# Shaping a nanobody against a Fis family regulator

The target is a Fis family transcriptional regulator from Streptococcus sobrinus.

Target sequence, possibly a single domain: MPLVQLNRLVSLIHDNNFSRTNRIIFTYNTNGQDPNQKIYHKIVNTLDCTSIYCRSIEERKSELAMIIPLFLNQINIQCNTSILGFEPDALKEMIDFNWPGNFSQLSSIIKKLALESSSYYITQQQVVAALELERKAMQTNSYYKKTEQLIAEHKSLFEYTQDIVREVLEHNHGNQTKTAKQLGISRTTLWRYLKSK

Starting nanobody, numbered sequentially along the chain: QVQLQESGGGLVQAGGSLRLSCTYSGQIFSHSVLGWFRQAPGKERETVATIPYRGDRTQYADAVKGRFTISRDNAKDTVYLEMNSLKPEDTAVYYCASMYLTFGGEPETNWGQGTQVTVSS

Predicted structure:
Amino acid sequence: MPLVQLNRLVSLIHDNNFSRTNRIIFTYNTNGQDPNQKIYHKIVNTLDCTSIYCRSIEERKSELAMIIPLFLNQINIQCNTSILGFEPDALKEMIDFNWPGNFSQLSSIIKKLALESSSYYITQQQVVAALELERKAMQTNSYYKKTEQLIAEHKSLFEYTQDIVREVLEHNHGNQTKTAKQLGISRTTLWRYLKSK
Amino acid sequence: QVQLQESGGGLVQAGGSLRLSCTYSGQIFSHSVLGWFRQAPGKERETVATIPYRGDRTQYADAVKGRFTISRDNAKDTVYLEMNSLKPEDTAVYYCASMYLTFGGEPETNWGQGTQVTVSS
């Protein structure tokens, strides 16, 4: 949500006292694109919210062996499945995965496993297959978003090449020799891309 | 903390039929699996048939498919095993069980006392 529209929403809620006649719940992702947490602080400071910090899977990795059965129990109830658990090796695969989509991703994968299982126990093979498909889907979505950004920018190929050169140069802390080697171009060619802007 | 009581066992001729009943009392969870297991002398206890407490997705051991039917009546707190075309190989102690996933991620099984089924040739 753009900051301007957020300011309008927050002012509407505040000026009309909507929180006194309604329960309003905001969800905020700390991994989102909110520099210095501007959006978070605007909501909390203007509306005097009670904040609940939900720890990520990374912050709760040691608890995951206990958390996974809780999600499985909830899925059993929601979806009328009767899964009795994970095989030990299957549980290990679930715990070892990084979960970049956090608990919503975890819940989605457990749901898929429970619905697709032909037995009362989820096997290691099922988990490995599901996580591999999930990894591929995340990679494909990343490439798709990148392509849409490129199309929307209306830049020439030369301009895109300049952007790539500058990004690699910044990553290398200004080291032009290393940057030219990494990109497979001469230092003269590197200079040509840098000079234009 | 569920209690399970089997009934309906007995002696029957090969090709005959029996209906086992299991009443359950105490706490049963909506995600529990109810089932019939059997143990013949000198053999390990094996699954015969299962039914979820909610829903109708039954499962059967291959040896009993087409001959046995599991059903449940939650209003009467009872699970049934209809056994037809009985064979001497079906001779065993039959146990009712309730299975569910605990908080710690381990399945827990509560067993009944068992009822003897004997199929004479």

Structures and outcomes alike are computed, so every verdict comes from a prediction and none from an experiment.

## 1. E108K

Problem: The starting nanobody has no reliable placement on the target, so the contacts of its CDR3 residue E108 are unknown. What does reversing the charge with E108K do?

Solution: The prediction is essentially unchanged. The mutant cannot be placed either, and the starting design remains the parent, the one on which the next swap is made.

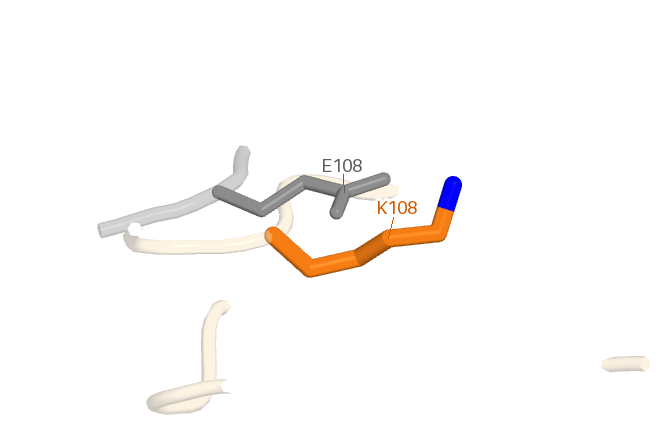
E108K is shown with the old side chain gray and the new one orange; target residues, blue in the close-ups, are too distant to appear here. The close-ups each come from a single predicted structure, whose polar contacts are dashed; the description keeps to bonds found in a majority of the models.

## 2. P107L

Problem: Next door in CDR3, P107 also has no known partner. How does P107L, trading the rigid ring for a flexible hydrophobic side chain, fare?

Solution: It finishes about level with the parent and is not kept. The model still cannot settle where the nanobody sits.

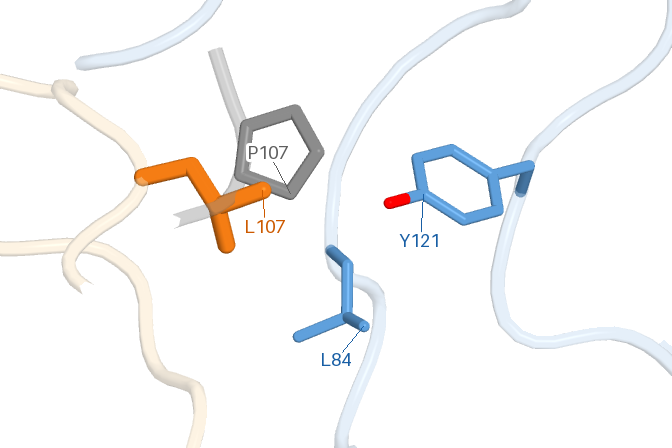
P107L is shown with target L84 and Y121.

## 3. S30F

Problem: S30 is a small polar residue in CDR1, with no contacts yet established. What happens when S30F installs an aromatic ring?

Solution: The mutant is expected to be a weaker binder. Without a trustworthy pose, there are no contacts to explain why.

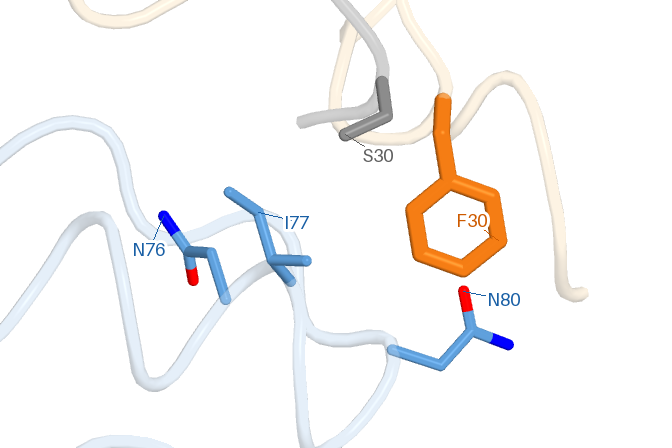
S30F appears beside target N76, I77 and N80.

## 4. L101R

Problem: L101R replaces a CDR3 leucine, its partners still unknown, with a long, positively charged side chain. Does charge suit this position?

Solution: It comes out behind in the prediction. Placement remains uncertain, so a preference for hydrophobic bulk here is only a guess.

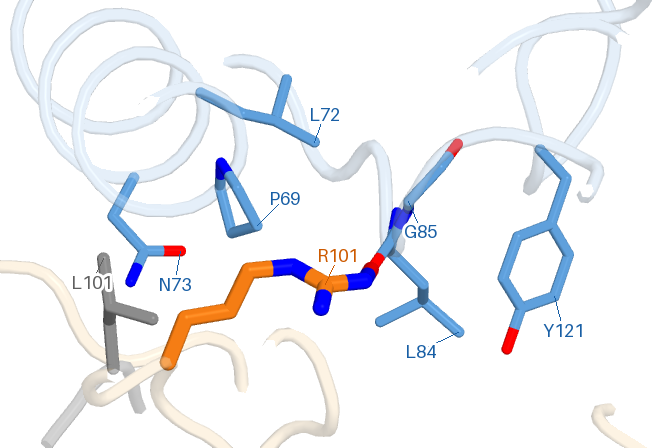
L101R is shown near target P69, L72, N73 and L84, with the old binder laid onto the new pose.

## 5. P107W

Problem: The parent still has proline at 107, with no defined contacts. What does P107W, bringing the largest aromatic side chain, do for CDR3?

Solution: The modelled interface deteriorates, and no dependable pose emerges to show why. Neither hydrophobic replacement has helped here.

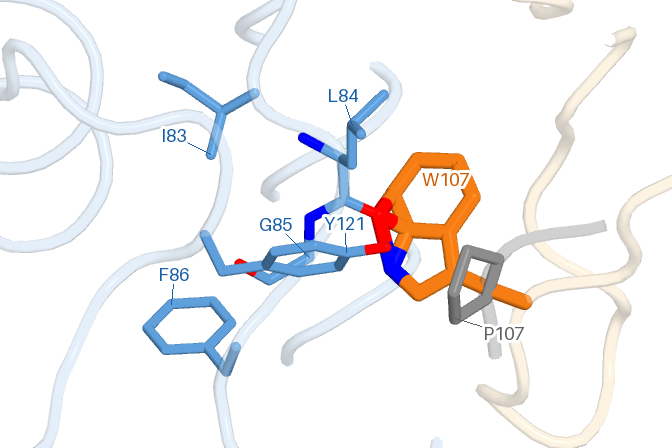
P107W is drawn with target I83, L84, G85, F86 and Y121.

## 6. P52Q

Problem: In CDR2, P52 has no assignable contacts and, being proline, cannot donate a hydrogen bond. How does P52Q change things?

Solution: The modelled interface improves, and the nanobody now has a credible pose. Q52 lies against target S82 and hydrogen bonds to it. The amide probably supplies a polar anchor, though freeing the backbone from proline may also matter. This mutant becomes the parent.

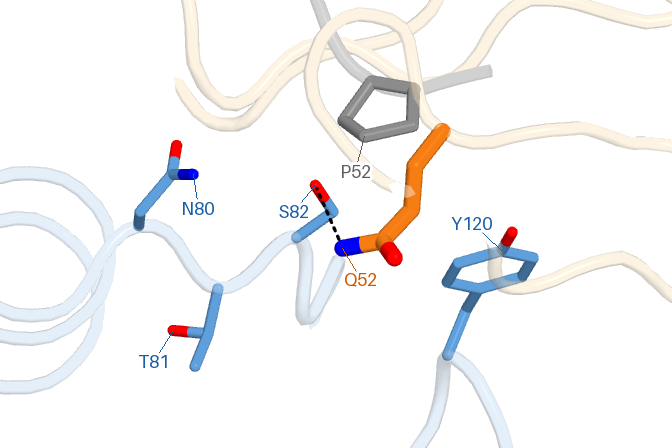
P52Q is shown with target N80, T81, S82 and Y120.

## 7. S32K/R54Y/G104I/G105R

Problem: In CDR1, S32 grazes target S82, while CDR2's R54 makes a backbone hydrogen bond to target N80. The CDR3 glycines G104 and G105 skim target L70, with G105 also near P69. What follows from S32K/R54Y/G104I/G105R?

Solution: The mutant falls far behind in the prediction and loses its defined pose. Replacing two glycines could crowd or strain CDR3, but no single swap can be blamed.

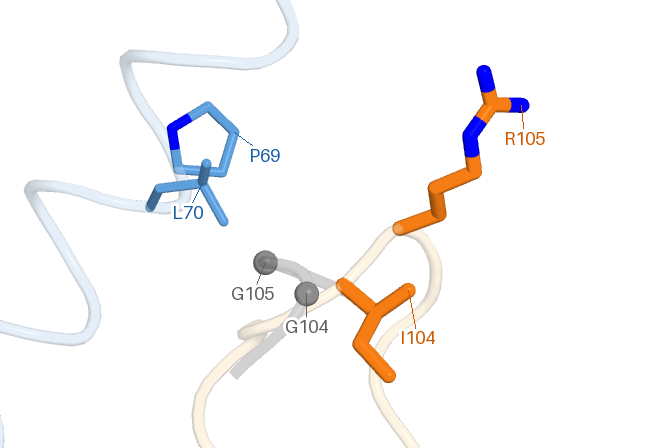
G104I and G105R appear near target P69 and L70, with the mutant laid onto the parent's pose.

## 8. L101Y

Problem: The nanobody's L101 now rests against L72 and N73 on a target helix. How does L101Y, with its larger, flatter side chain, fare?

Solution: A much weaker binder is predicted, and the placement becomes unreliable. The ring may not fit in these surroundings, so the parent keeps leucine.

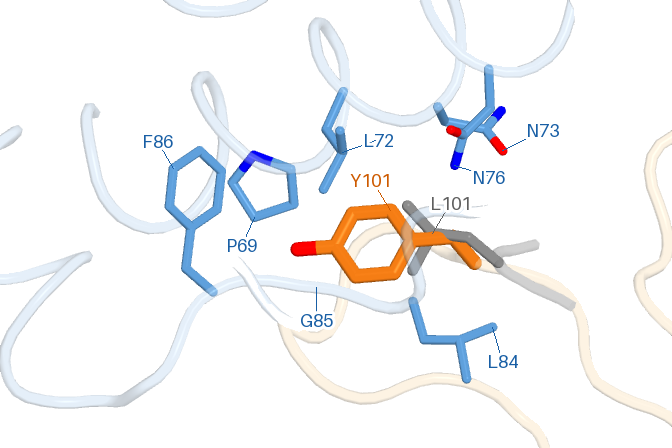
L101Y is shown among target P69, L72, N73, L84 and G85.

## 9. P107T

Problem: In the parent, CDR3's P107 only brushes L84 in a target loop. What does the small hydroxyl-bearing side chain of P107T do?

Solution: This mutant is expected to be a stronger binder and becomes the parent. T107 packs against target L84 and hydrogen bonds to its backbone and to Y121. Elsewhere, binder V33 gains contact with target L84, while binder Q52 and R57 bond to the target backbone at N80 and S118, respectively. Threonine plausibly suits exposed backbone, though leucine and tryptophan were tried on a different parent.

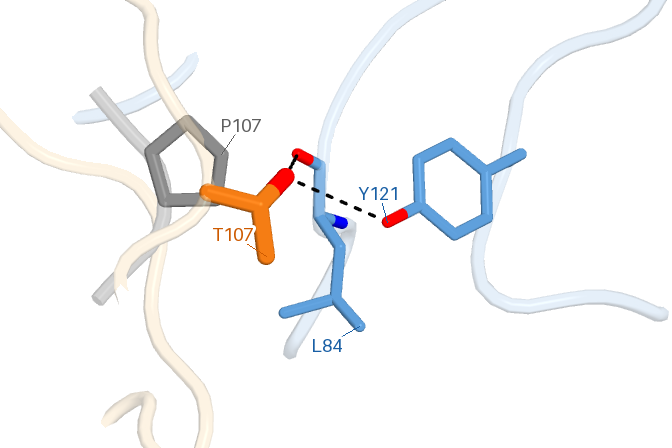
P107T appears with target L84 and Y121.

## 10. L101Y

Problem: With T107 in place, binder L101 touches target L72, N73 and L84, and its backbone hydrogen bonds to N73. What does L101Y do in this setting?

Solution: The modelled interface deteriorates sharply, leaving no reliable pose. Leucine still seems to fit this version of the loop better.

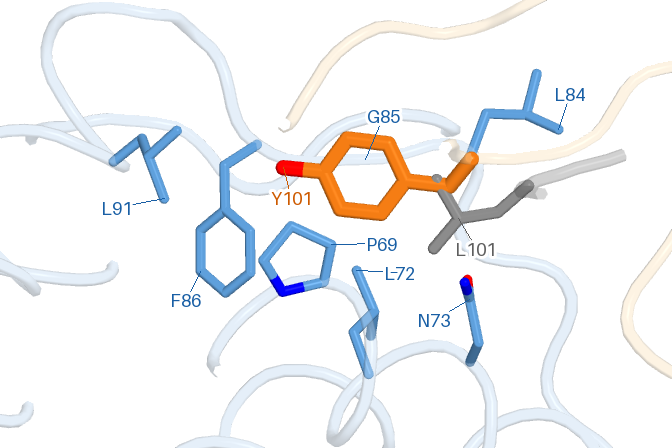
L101Y is drawn with target residues including P69, L72, N73 and L84.

## 11. F103H

Problem: CDR3's F103 lies across L70 and N73 of the target helix. F103H keeps a ring but makes it smaller and more polar. Does that matter?

Solution: The mutant comes out behind in the prediction. H103 keeps target L70 but loses N73, and binder R57 slips away from target S119. This stretch of helix likely prefers a broader hydrophobic face.

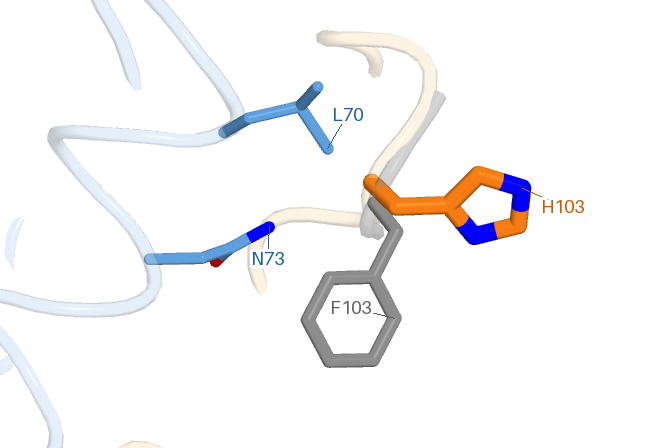
F103H is shown beside target L70 and N73.

## 12. H31K/S32R/Y100Q/T107D

Problem: In CDR1, H31 contacts target N76 and hydrogen bonds to N73 and, through its backbone, S82. Binder S32 and Y100 graze target S82 and L84, respectively, while binder T107 bonds to target L84 and Y121. What comes of H31K/S32R/Y100Q/T107D?

Solution: Predicted binding is far weaker, and the nanobody can no longer be placed with confidence. Three new charges may disrupt the hydrogen bonds and packing, but their effects cannot be separated.

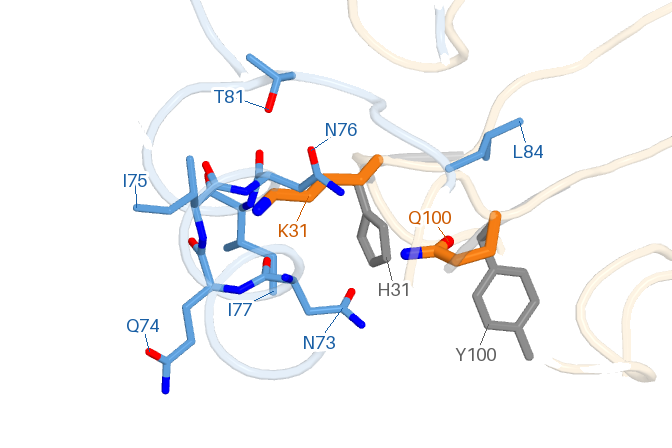
H31K and Y100Q appear near target N73, N76 and L84, with the mutant laid onto the parent's pose.

## 13. G105F

Problem: CDR3's G105 makes only glancing contact with target P69. What happens when G105F adds a phenyl ring?

Solution: The modelled interface gets worse. F105 reaches target M66, but binder F103 loses target L70 and binder R57 loses target S119. The new contact apparently costs existing ones, perhaps because the loop needs glycine's small size or flexibility.

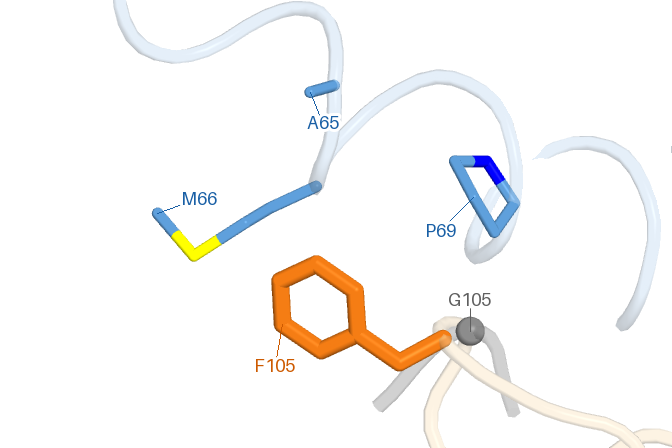
G105F is shown with target A65, M66 and P69.

## 14. I51F/Y100R/L101Y/F103W

Problem: Binder I51, in CDR2, and Y100, in CDR3, lightly touch target Y120 and L84, respectively. Binder L101 sits against target L72, N73 and L84, and binder F103 against L70 and N73. How does I51F/Y100R/L101Y/F103W fare?

Solution: It comes out ahead in the prediction, and all four swaps carry forward. Y101 covers target P69, L72, L84 and G85, bridging helix and loop while keeping the backbone bond to N73. W103 spans target L70 and N73 and extends to I77. F51 and R100 remain peripheral.

Tyrosine at 101 was very costly twice on its own, so its fit seems to depend on the accompanying swaps. W103 or R100 might reposition CDR3 to accommodate it, but no mutant isolates either.

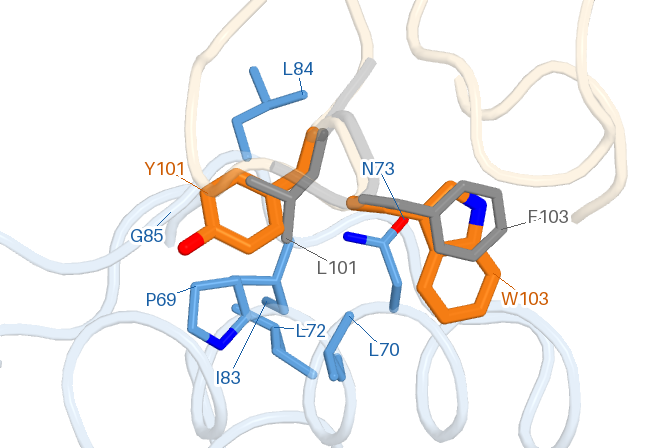
L101Y and F103W are drawn with target P69, L70, L72, N73, L84 and G85.

## 15. Y101N

Problem: The nanobody's Y101 now contacts target P69, L72, L84 and G85. What does Y101N, substituting a short polar amide, do?

Solution: The mutant is expected to be a much weaker binder. N101 hydrogen bonds to the backbone of target P69 but packs only against L84. The new bond probably cannot repay the lost cover over this nonpolar patch.

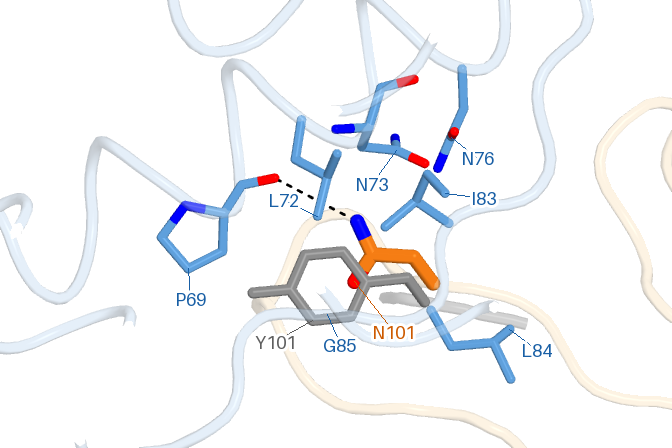
Y101N appears among target P69, L72, N73, L84 and G85.

## 16. S30D/T50A/F51S/Q59I

Problem: In CDR2, T50 and Q59 both lean on target Y120; T50 also hydrogen bonds to it, and Q59 to the backbone of target S118. Binder F51 grazes that same tyrosine, and binder S30 brushes target N80. What is the effect of S30D/T50A/F51S/Q59I?

Solution: The modelled interface improves, making this the parent. A50 and I59 give up those hydrogen bonds but still pack against target Y120, while D30 and S51 stay marginal. Binder Q52 adds packing and a backbone bond with Y120, and binder V33 meets target S82.

In exchange, binder H31 loses its bond to target N73, and binder R57 and T107 lose packing against target S118 and L84, respectively. A less polar cradle for the Y120 ring may outweigh these losses, though the credit belongs to the swaps as a group.

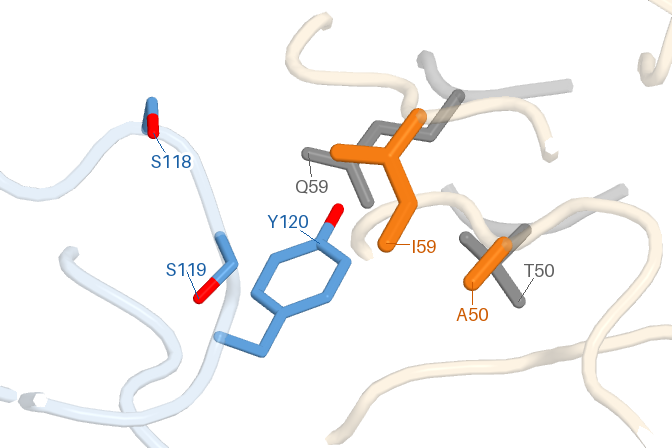
Q59I and T50A are shown with target S118, S119 and Y120.

## 17. S32G

Problem: CDR1's S32 sits at the edge of the interface, just reaching target S82. What happens when S32G removes its side chain?

Solution: The prediction hardly moves, and the parent stays. G32 still skims S82. Binder R57 gains a bond to the backbone of target T81 and binder T107 regains packing with target L84, while binder V33 loses target S82. These shifts may simply cancel.

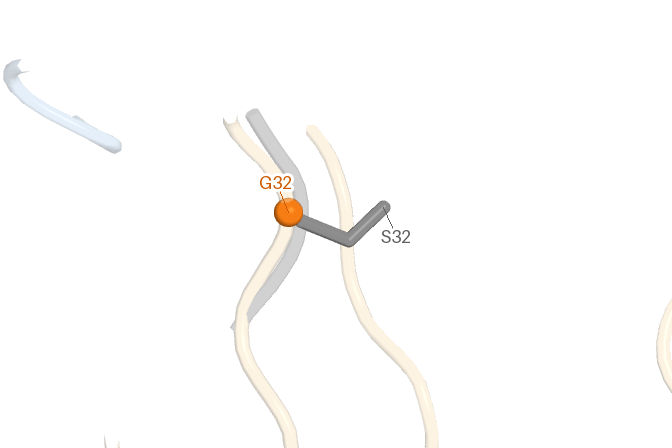
S32G is shown with no target residue near enough to draw.

## 18. H31N/V33I/I59Q/Y101L

Problem: Binder H31 rests on target N76 and makes a backbone bond to S82, while binder V33 touches target S82, L84 and Y120. Binder I59 also meets Y120, and binder Y101 covers target P69, L72, L84 and G85. How does H31N/V33I/I59Q/Y101L compare?

Solution: It lands far behind in the prediction. N31 keeps the backbone bond but loses target N76. L101 contacts target L72, N73 and L84 without reaching P69 or G85. I33 retains valine's partners, and Q59 touches target S119 and Y120.

Although binder T107 regains packing with target L84, binder Q52 stops packing against target S82 and Y120, and binder W103 leaves target L70. Looser packing across several loops is the likely cause, with no one swap singled out.

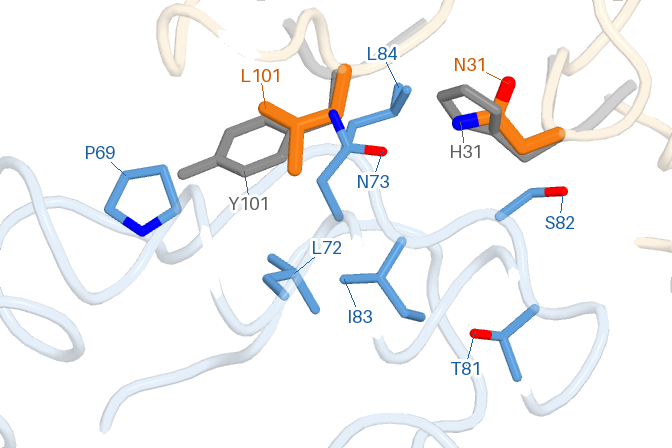
Y101L and H31N appear with target P69, L72, N73, S82 and L84.

## What this target wants

The best design is mutant 16, which differs from the start by S30D/T50A/I51S/P52Q/Q59I/Y100R/L101Y/F103W/P107T. It is expected to be a far stronger binder than the starting nanobody, though its interface is predicted with only moderate confidence.

Final sequence: QVQLQESGGGLVQAGGSLRLSCTYSGQIFDHSVLGWFRQAPGKERETVAASQYRGDRTIYADAVKGRFTISRDNAKDTVYLEMNSLKPEDTAVYYCASMRYTWGGETETNWGQGTQVTVSS

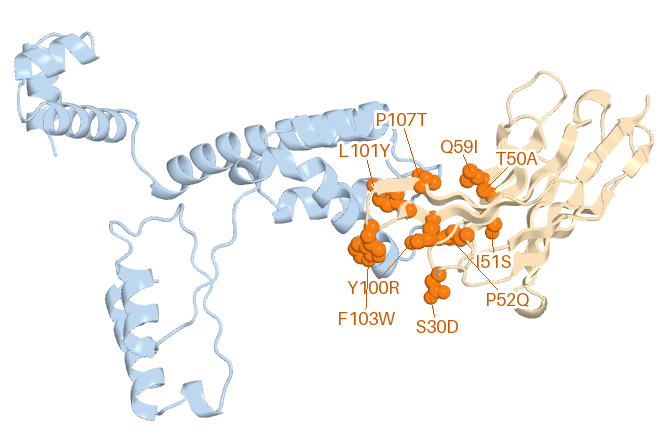
The final complex shows the target in pale blue and the binder in pale orange, with side chains that differ from the start as orange spheres.

The predictions favor broad aromatic side chains on CDR3. Binder W103 lies along the target helix at L70, N73 and I77, while binder Y101 links target P69 and L72 to L84 and G85. That tyrosine is favored only alongside its companion swaps.

Along the target's loops, they favor well-placed hydrogen bonds: from glutamine at binder position 52 to target S82 and the N80 backbone, and from threonine at 107 to the target's L84 backbone. Target Y120 appears to suit nonpolar neighbors, here binder V33, A50 and I59, with binder R57 bonding to the nearby target backbone. Backbone bonds from binder H31, R54 and T102 add support.

The predictions disfavor a short polar residue at binder position 101, a smaller polar ring at 103, and bulk in place of G105. They also favor judging swaps in context, since a new contact can cost more than it adds and the same side chain can fare differently as its neighbors change.